# Reading an antibody interface on a Chryseobacterium oxidoreductase

An aspartate in a loop of this Chryseobacterium oxidoreductase sits cradled by the backbone of an antibody's light chain. Further along the site, the heavy chain lies across several strands and reaches a tryptophan on a helix.

The target sequence is: MNNFIVLSKDFAANESAVIDLKSWGFINPLGALTFQNKTGLSARFLWQRDIISGNREKTGYFKEVTNDLGIKVSHYEGFITITNGGGKQYLEGELKI

The starting antibody Fv is: VH: QVQLVQSGAEVKKPGSSVKVSCKASGGSFLGYAYSWVRQAPGQGLEYLGYIIPVADNTNYNEKFKGRVTITADKSTSTAYMELSSLRSEDTAVYYCARHLVVYSRDSDNLNVWGQGTMVTVSS VL: DVVMTQSPLSLPVTLGQPASISCRSSQSLSYYSPDNYLNWFQQRPGQSPRRLIYKVSNRDSGVPDRFSGSGSGTDFTLKISRVEAEDVGVYYCMQTFETPYTFGQGTKLEIK

Predicted structure:
């Protein structure tokens, strides 16, 4: 089980960032994506495979488990987009496989 | 070696609209932000906004809110900026640029600008 | 909006001598991260802008090491250790901390 810090930055309100999964060498499913800020709030997302396709890197999504940060996470063809729907905050994102 | 190629110069009348295209070639279109920046003759740079095509996510400079629309076509790897209700002060060179918003292990040092599109608004 | 103020606006420099450009922001360009979201661009005569430096001090690929950036908070500096003829152009700082992103007025570097 490996943990990767995939994001570490201050986000303006409504700012987005993109993580390219291919650059991390992932061939198979992602596990959990967790974000934390500096005030102790967090968010957790779990990878869900698209049952129809079978190509999890292209057709799956991150299901929200908890989200005290007000962020949005989406996935398209190996790219994860994170959008800060909350106020200005620092976010550290960790991917656990 | 990504290149951004913009559409040609335009001459417009006040009150009309202009739509400038920015085609990415030689590399990936997805996973990046595409920004629009303008430069009036003899002046500095002014930021208009961006799009992240993979999520169809946009952010606009509120100075241009209601007049600027930024879109992307993933199938043609092309970003667009449309500016409506043109005035003489909108005369400028309009640039698209791909800047790094990607958190990637490989690299985020690519910063690519289009060649610019001169838009002249005259009565 | 965050106002970015450059000085000087005109910078004549003798070839081979150092050059220094100051950029001040109307508010801090960081929050909790040690990173400050300040970038430097070069626009040579008749060309599109080119990013030189991101997050204060990180040079883009292909940018000579005679270019360096420093600063934090609201005060930032671009330095050229030895000016070469190809460095002629206008230099802009740009903040990417708050939307809308904003540029400084530009500093025109010339060889005297």
């Amino acid at each position: 089980m490996n943990n990767f810090i995939v994001l570490s930055k201050d986000f303006a309100a409504n700012e987005s960032a993109v993580i390219d999964l291919k650059s991390w060498g992932f061939i198979n499913p992602l596990g959990a994506l967790t974000f934390q800020n500096k005030t102790g709030l967090s968010a957790r997302f779990l990878w869900q495979r698209d049952i129809i396709s079978g190509n999890r890197e292209k057709t799956g999504y991150f299901k929200e488990v908890t989200n005290d940060l007000g962020i949005k996470v989406s996935h398209y063809e190996g790219f994860i987009t994170i959008t800060n729907g909350g106020g200005k905050q620092y976010l550290e994102g960790e991917l656990k496989i | 070696q990504v290149q951004l190629v913009q559409s040609g110069a335009e001459v417009k009348k006040p009150g009309s609209s202009v739509k400038v295209s920015c085609k990415a070639s030689g590399g990936s279109f997805l996973g990046y932000a595409y920004s629009w920046v303008r430069q009036a003759p003899g002046q500095g740079l002014e930021y208009l906004g961006y799009i992240i095509p993979v999520a169809d996510n946009t952010n606009y400079n509120e100075k241009f809110k209601g007049r600027v629309t930024i879109t992307a076509d993933k199938s043609t790897s092309t970003a667009y900026m449309e500016l409506s209700s043109l005035r003489s002060e909108d005369t400028a060179v309009y640039y698209c640029a791909r800047h790094l918003v990607v958190y990637s292990r490989d690299s985020d040092n690519l910063n690519v600008w289009g060649q610019g599109t001169m838009v002249t608004v005259s009565s | 909006d965050v106002v970015m103020t450059q000085s000087p606006l005109s910078l004549p420099v003798t070839l081979g001598q150092p050059a220094s450009i100051s950029c001040r922001s109307s508010q801090s360009l960081s929050y909790y991260s040690p990173d400050n979201y300040l970038n430097w661009f070069q626009q040579r005569p008749g060309q599109s802008p080119r990013r030189l430096i991101y997050k204060v001090s990180n040079r883009d690929s292909g940018v000579p090491d005679r270019f360096s950036g420093s600063g934090s908070g609201t005060d930032f500096t671009l330095k050229i250790s030895r000016v070469e003829a190809e460095d002629v152009g206008v230099y802009y700082c740009m903040q990417t901390f708050e939307t809308p992103y904003t540029f400084g007025q530009g500093t025109k570097l010339e060889i005297k």

Every structure here is computed, and every verdict on binding is a prediction drawn from a modeled interface, not a measurement. HC and LC mark the antibody's heavy and light chains, each numbered sequentially. Each design mutates the incumbent, meaning the best design so far.

## Design 1: HC I52G + HC D106S + LC S33T

In this triple mutant, predicted recognition of the target is far poorer. In the starting antibody, HC I52 rests on target S16 and V18, HC D106 grazes target S23, and LC S33 lies against target Y90 while its backbone hydrogen-bonds to target D10.

The variant cannot be placed reliably, so its contacts are unknown. Glycine removes a hydrophobic side chain and may loosen CDR-H2, but any of the mutations could be responsible.

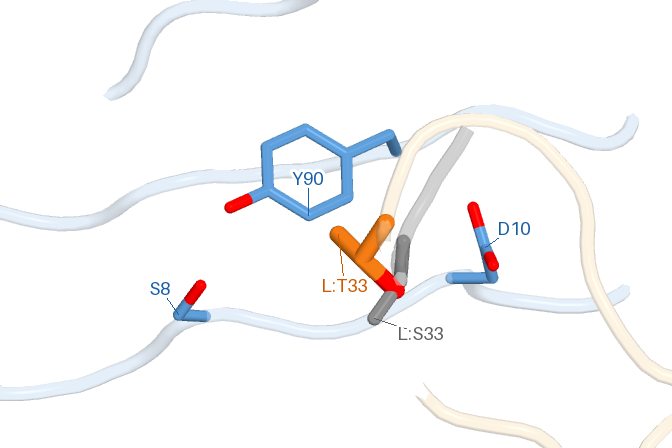
LC S33T, overlaid on the earlier pose near target S8, D10 and Y90, with the old side chain gray, the new one orange and target residues blue. Each close-up shows one of several predicted models, with close polar atoms joined by dashes; the text goes by what most predictions agree on, which may be fewer bonds.

## Design 2: HC I52L + HC V54L + HC V102W

This variant is predicted to keep its affinity. HC L52 covers target S16 and V18 as isoleucine does, HC L54 adds target V18 to its contacts with Y76 and F79, and HC W102 stays on target V18. HC N57 gains a hydrogen bond to the target N14 backbone, while HC A55 leaves target T81. The patch seems to accept this extra hydrophobic bulk without rewarding it, and the incumbent stays.

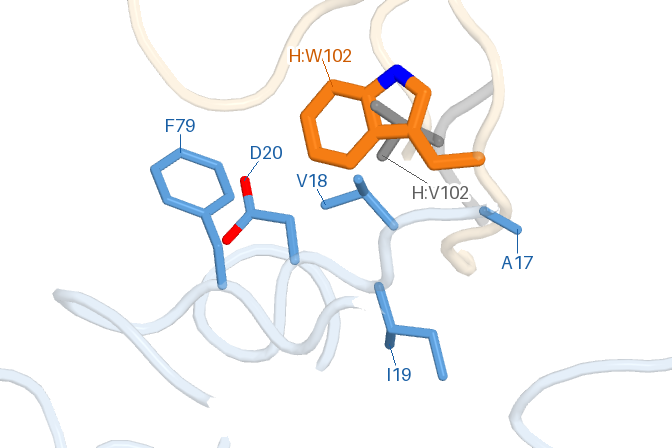
HC V102W beside target A17, V18, I19, D20 and F79.

## Design 3: HC S107Y

Under HC S107Y, modeled affinity holds steady. Neither serine nor tyrosine makes a lasting target contact from this CDR-H3 position. A backbone hydrogen bond appears between HC Y103 and target D20 with no evident benefit, and the starting antibody remains the incumbent.

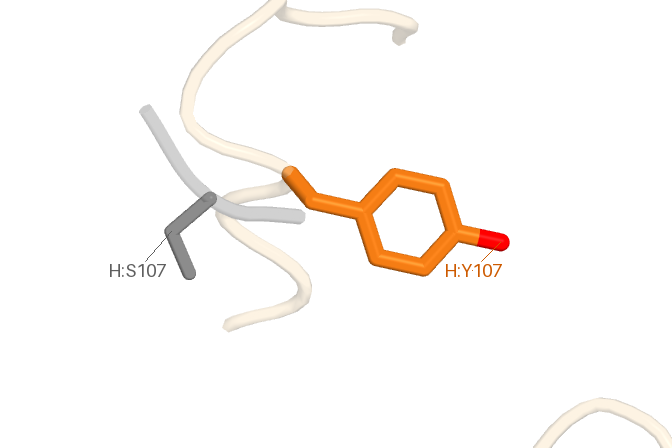
HC S107Y, with no target residue close enough to draw.

## Design 4: HC R105P

The HC R105P variant is expected to bind more strongly than the incumbent. The arginine, in CDR-H3, leans on target W24 and bonds through its backbone to target S23. Proline sits against both helix residues. Elsewhere, HC I52 and HC V101 reach target A17, and HC V102 reaches target L7.

Proline's ring restricts the backbone and offers a nonpolar face to tryptophan, which may settle the loop against the site. This design becomes the incumbent.

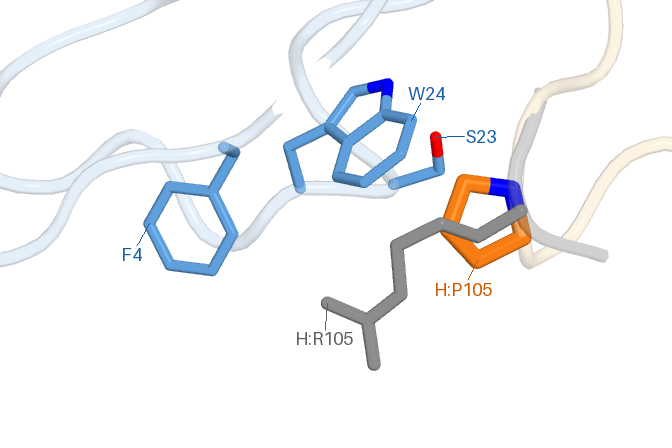
HC R105P beside target F4, S23 and W24.

## Design 5: LC Y101W

Per the model, binding after LC Y101W moves downward. In the incumbent, this CDR-L3 tyrosine hydrogen-bonds to target E15. Tryptophan finds no stable contact, and HC N59 also loses its bond to the target N14 backbone. The larger ring lacks a hydroxyl and probably cannot place its own donor where the glutamate needs it. Tyrosine stays.

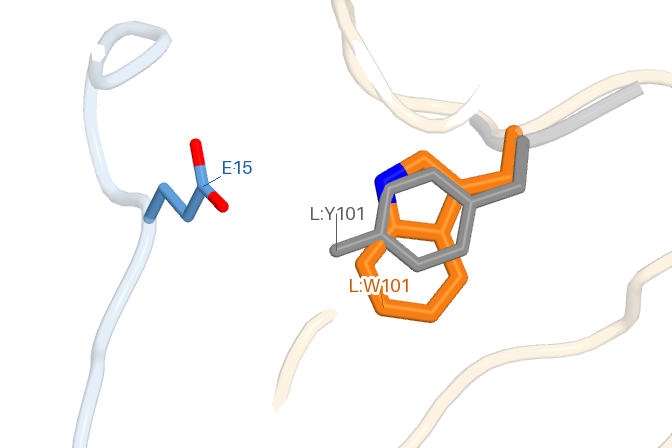
LC Y101W beside target E15.

## Design 6: LC S33D + LC Y37S + LC F97P

The binder with these mutations is a far weaker predicted hit than the incumbent. LC D33 preserves the serine's contacts, though it brings negative charge near target D10. In the same CDR-L1 loop, LC S37 gives up the tyrosine's packing and hydrogen bond to that aspartate. In CDR-L3, LC F97P trades target D10 and K88 for A12 and E15.

HC Y50 and HC I52 also lose strand contacts. Stripping aromatic rings from around target D10 is a plausible cause, although no mutation is isolated.

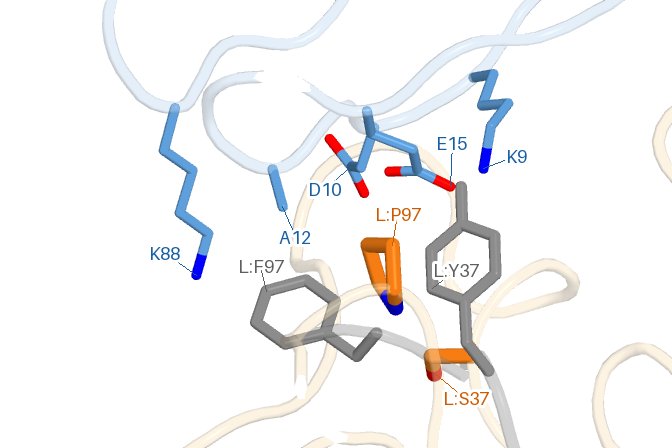
LC F97P + LC Y37S among target K9, D10, A12, E15 and K88.

## Design 7: HC G31S + HC S104T + LC Y37L

In this variant, computed recognition is much poorer. Beforehand, HC G31 in CDR-H1 only brushes target V18 and F79, and HC S104 in CDR-H3 skims target I19, D20, S23 and W24. LC Y37 bonds to the target D10 backbone, which a leucine side chain cannot do. No trustworthy pose emerges, so the contacts cannot tell us whether crowding, the missing hydroxyl or something else is at fault.

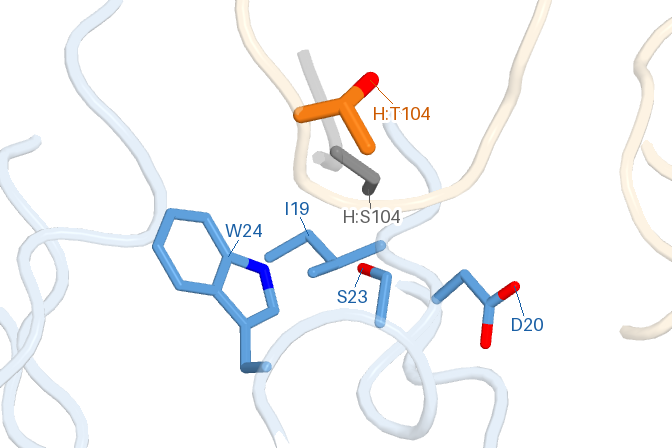
HC S104T, overlaid on the earlier pose near target I19, D20, S23 and W24.

## Design 8: HC S107Y + LC T96D + LC P100Q

This variant gains a great deal of predicted affinity. Where HC S107 has no steady partner, tyrosine now lies against target D20 and hydrogen-bonds to it. HC V101 pairs backbone to backbone with target V18, and HC V54 and HC V102 close in on that valine, while HC Y50 and HC I52 shed some strand contacts.

In CDR-L3, LC T96D loses a glancing touch on target E15, and neither new LC residue holds the target. Recall that HC S107Y alone is neutral in design 3. Its new contact may depend on HC P105, the LC mutations or both. All three mutations pass into the new incumbent.

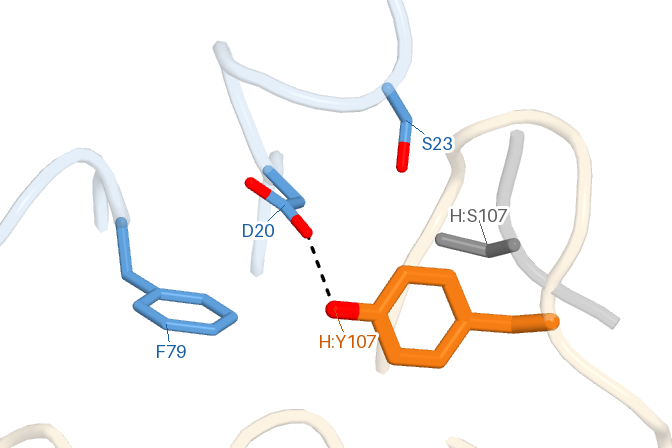
HC S107Y beside target D20, S23 and F79.

## Design 9: HC L30W + HC Y103W + HC P105F

Under these mutations, predicted affinity goes down sharply. In CDR-H1, HC L30W shifts from target F79 to Y76. HC Y103W keeps target L7 but exchanges K9, A17 and the backbone bond with V18 for I5, V6 and W24. HC P105F retains target W24 and lets go of S23.

Despite some new contacts elsewhere, HC V101 and HC S104 also lose their bonds to the target backbone. Together, the larger rings appear to push CDR-H3 out of alignment with the strand.

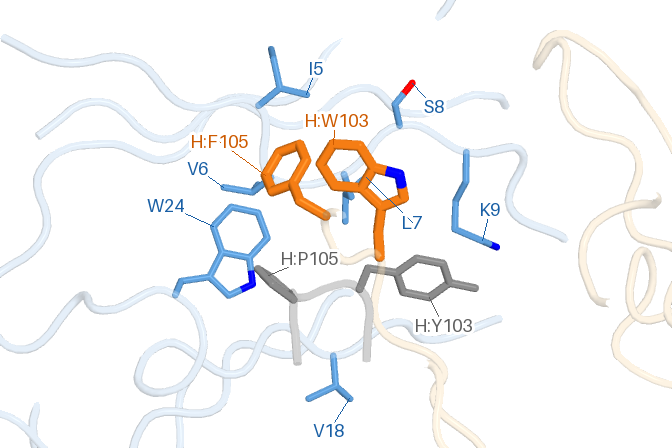
HC Y103W + HC P105F among target I5 through K9, V18 and W24.

## Design 10: HC G31K + HC P105R + LC Y32E

This variant is expected to bind more weakly than the incumbent. HC K31 forms a salt bridge with target D20 that glycine cannot offer. HC R105 keeps proline's helix contacts and adds target F4, while LC E32 keeps tyrosine's contacts and adds a bond to the target Y90 backbone.

However, HC N57 loses its hydrogen bonds to target S16 and T83, and HC S104 swaps the target D20 backbone for S23. Those losses, or a more flexible CDR-H3, may outweigh the attractive new charge pair.

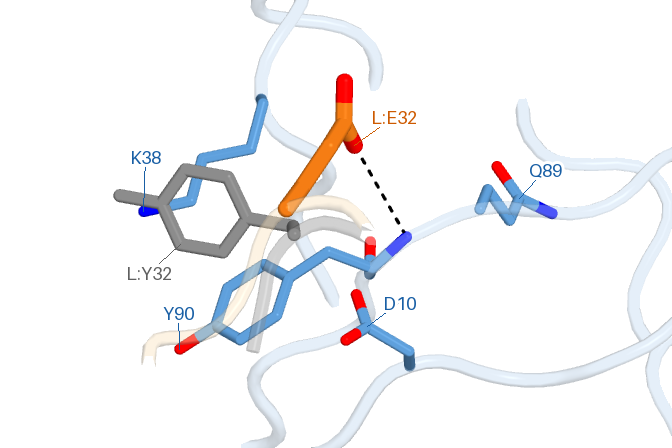
LC Y32E beside target D10, K38, Q89 and Y90.

## Design 11: HC V101L

Per the model, binding after HC V101L moves steeply downward. Leucine preserves the backbone bond with target V18 but loses valine's packing against it. Further along CDR-H3, HC S104 and HC Y107 lose hydrogen bonds to target D20, as does HC P105 to target S23. Valine branches next to the backbone and favors an extended conformation, so moving the branch outward may disturb the whole loop.

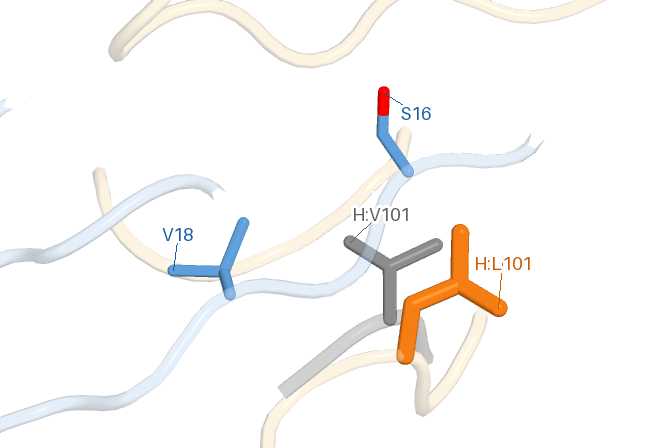
HC V101L beside target S16 and V18.

## Design 12: HC Y103F

The binder with HC Y103F is a predicted hit comparable to the incumbent. Phenylalanine reproduces the packing against target L7, K9 and A17, along with the backbone bond to V18. The ring and main chain apparently do the work, leaving the hydroxyl dispensable. With nothing gained, tyrosine stays.

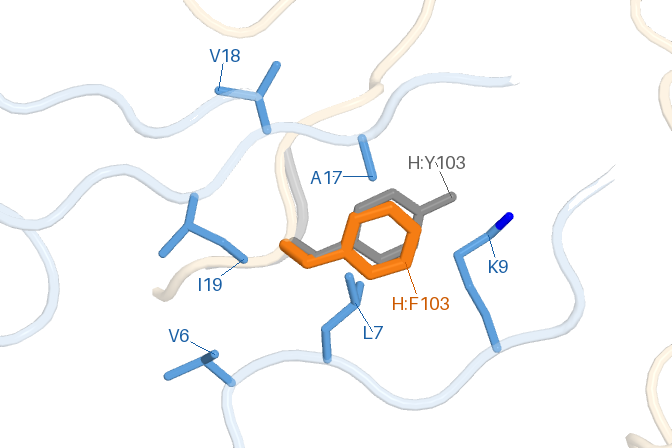
HC Y103F among target V6, L7, K9, A17, V18 and I19.

## Design 13: HC D106Y + HC Y107S + LC E98D

In this variant, modeled recognition is poorer. HC position 106 only grazes target S23 with either side chain. HC Y107S gives up target D20, and LC E98D in CDR-L3 loses the salt bridge to target K88, probably because aspartate is shorter. HC Y103, HC S104 and HC P105 lose hydrogen bonds too. With both chains affected, the cost cannot be assigned to one mutation.

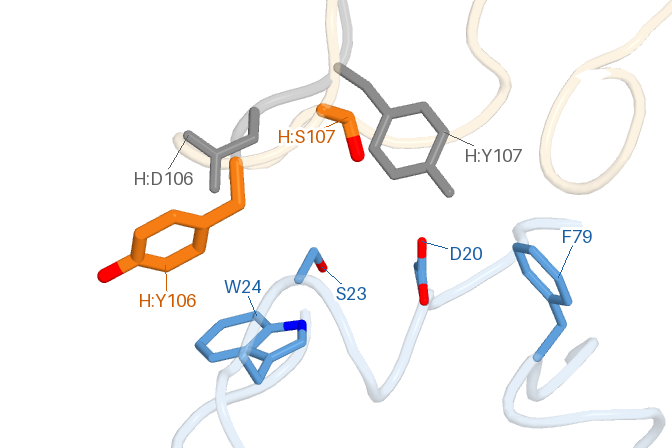
HC Y107S + HC D106Y near target D20, S23, W24 and F79.

## Design 14: HC Y107S

The HC Y107S variant loses predicted affinity. Serine drops the contact with target D20, both HC V101 and HC Y103 lose their backbone pairing with target V18, and HC Y103 leaves target L7. This single reversion shows that the tyrosine contributes in the incumbent, perhaps by bracing CDR-H3 along the strand. It does not tell us what the LC mutations of design 8 add.

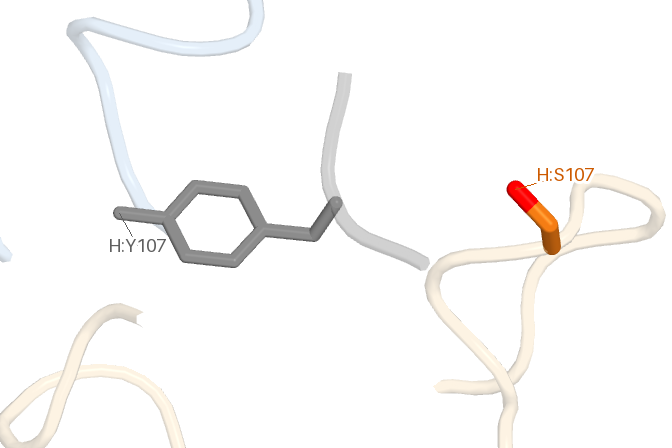
HC Y107S, with the old binder overlaid on the new pose and no target residue close enough to draw.

## Design 15: LC Y32E

Under LC Y32E, computed affinity is about unchanged. Glutamate, like tyrosine, lies against target K38 and Y90 and bonds through its backbone to target D10. A main-chain bond can survive a large change of side chain, which may explain the tolerance. The result also points to the HC mutations as the likelier source of the loss in design 10. The incumbent stays.

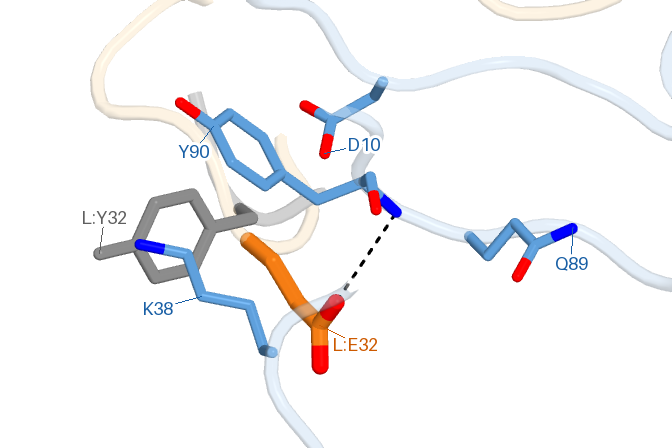
LC Y32E with target D10, K38, Q89 and Y90.

## Design 16: HC V101I + HC P105R + HC Y107N

This variant is expected to bind far more weakly than the incumbent. HC I101, branched like valine, keeps its packing and backbone bond with target V18, and HC R105 maintains the contacts with target S23 and W24. HC N107, however, fails to engage target D20, and HC S104 loses its bond there. Removing both the tyrosine's reach and the proline's rigidity is a likely explanation, though a cost from isoleucine cannot be excluded.

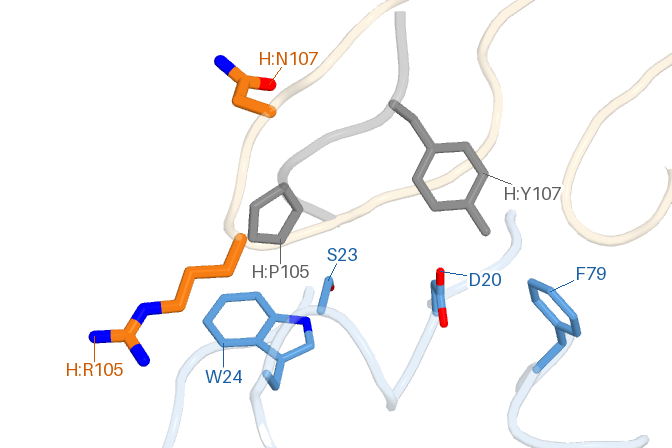
HC P105R + HC Y107N near target D20, S23, W24 and F79.

## Design 17: HC N59L

Per the model, binding after HC N59L falls far below the incumbent's. This CDR-H2 asparagine makes only light contact with target N14, and leucine makes no steady contact, which hardly explains so large a drop. CDR-H3 also loses hydrogen bonds to target D20 and S23, suggesting an indirect effect on how the antibody sits. The mutation is not kept.

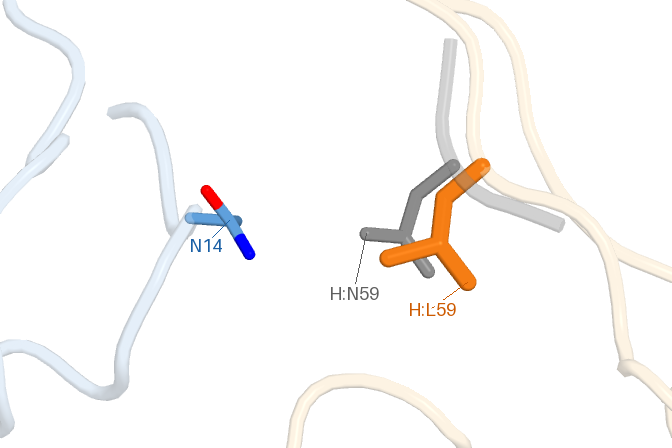
HC N59L beside target N14.

## The resulting antibody

Design 8 is the best overall, with predicted binding far stronger than at the start. It carries HC R105P + HC S107Y + LC T96D + LC P100Q.

Its sequence is: VH: QVQLVQSGAEVKKPGSSVKVSCKASGGSFLGYAYSWVRQAPGQGLEYLGYIIPVADNTNYNEKFKGRVTITADKSTSTAYMELSSLRSEDTAVYYCARHLVVYSPDYDNLNVWGQGTMVTVSS VL: DVVMTQSPLSLPVTLGQPASISCRSSQSLSYYSPDNYLNWFQQRPGQSPRRLIYKVSNRDSGVPDRFSGSGSGTDFTLKISRVEAEDVGVYYCMQDFETQYTFGQGTKLEIK

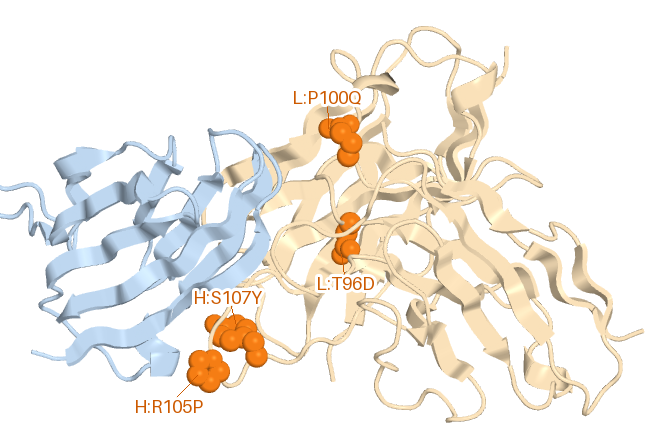
The whole final complex, with the target pale blue, the binder pale orange and side chains that differ from the start as orange spheres.

## What this target wants

The predictions favor a CDR-H3 paired with the target backbone at V18 and held against target D20, S23 and W24. That means valine at HC 101, tyrosine or phenylalanine at HC 103, proline at HC 105 and, in this setting, tyrosine at HC 107, with HC S104 adding hydrogen bonds. Alongside, hydrophobic residues at HC 30, 52, 54 and 102 cover target S16, V18, Y76 and F79.

On the light chain, the favored designs hold target D10 with the CDR-L1 backbone, where LC 32 accepts tyrosine or glutamate. They retain LC Y101 and, on evidence from combined mutations only, the rings of LC Y37 and LC F97 and the reach of LC E98 toward target K88.

The predictions argue against leucine at HC 59 or HC 101, tryptophan at LC 101, a short side chain at HC 107, and enlarging HC 30, 103 and 105 together. They give little reward to new contacts that come at the expense of CDR-H3's hydrogen bonds along the strand.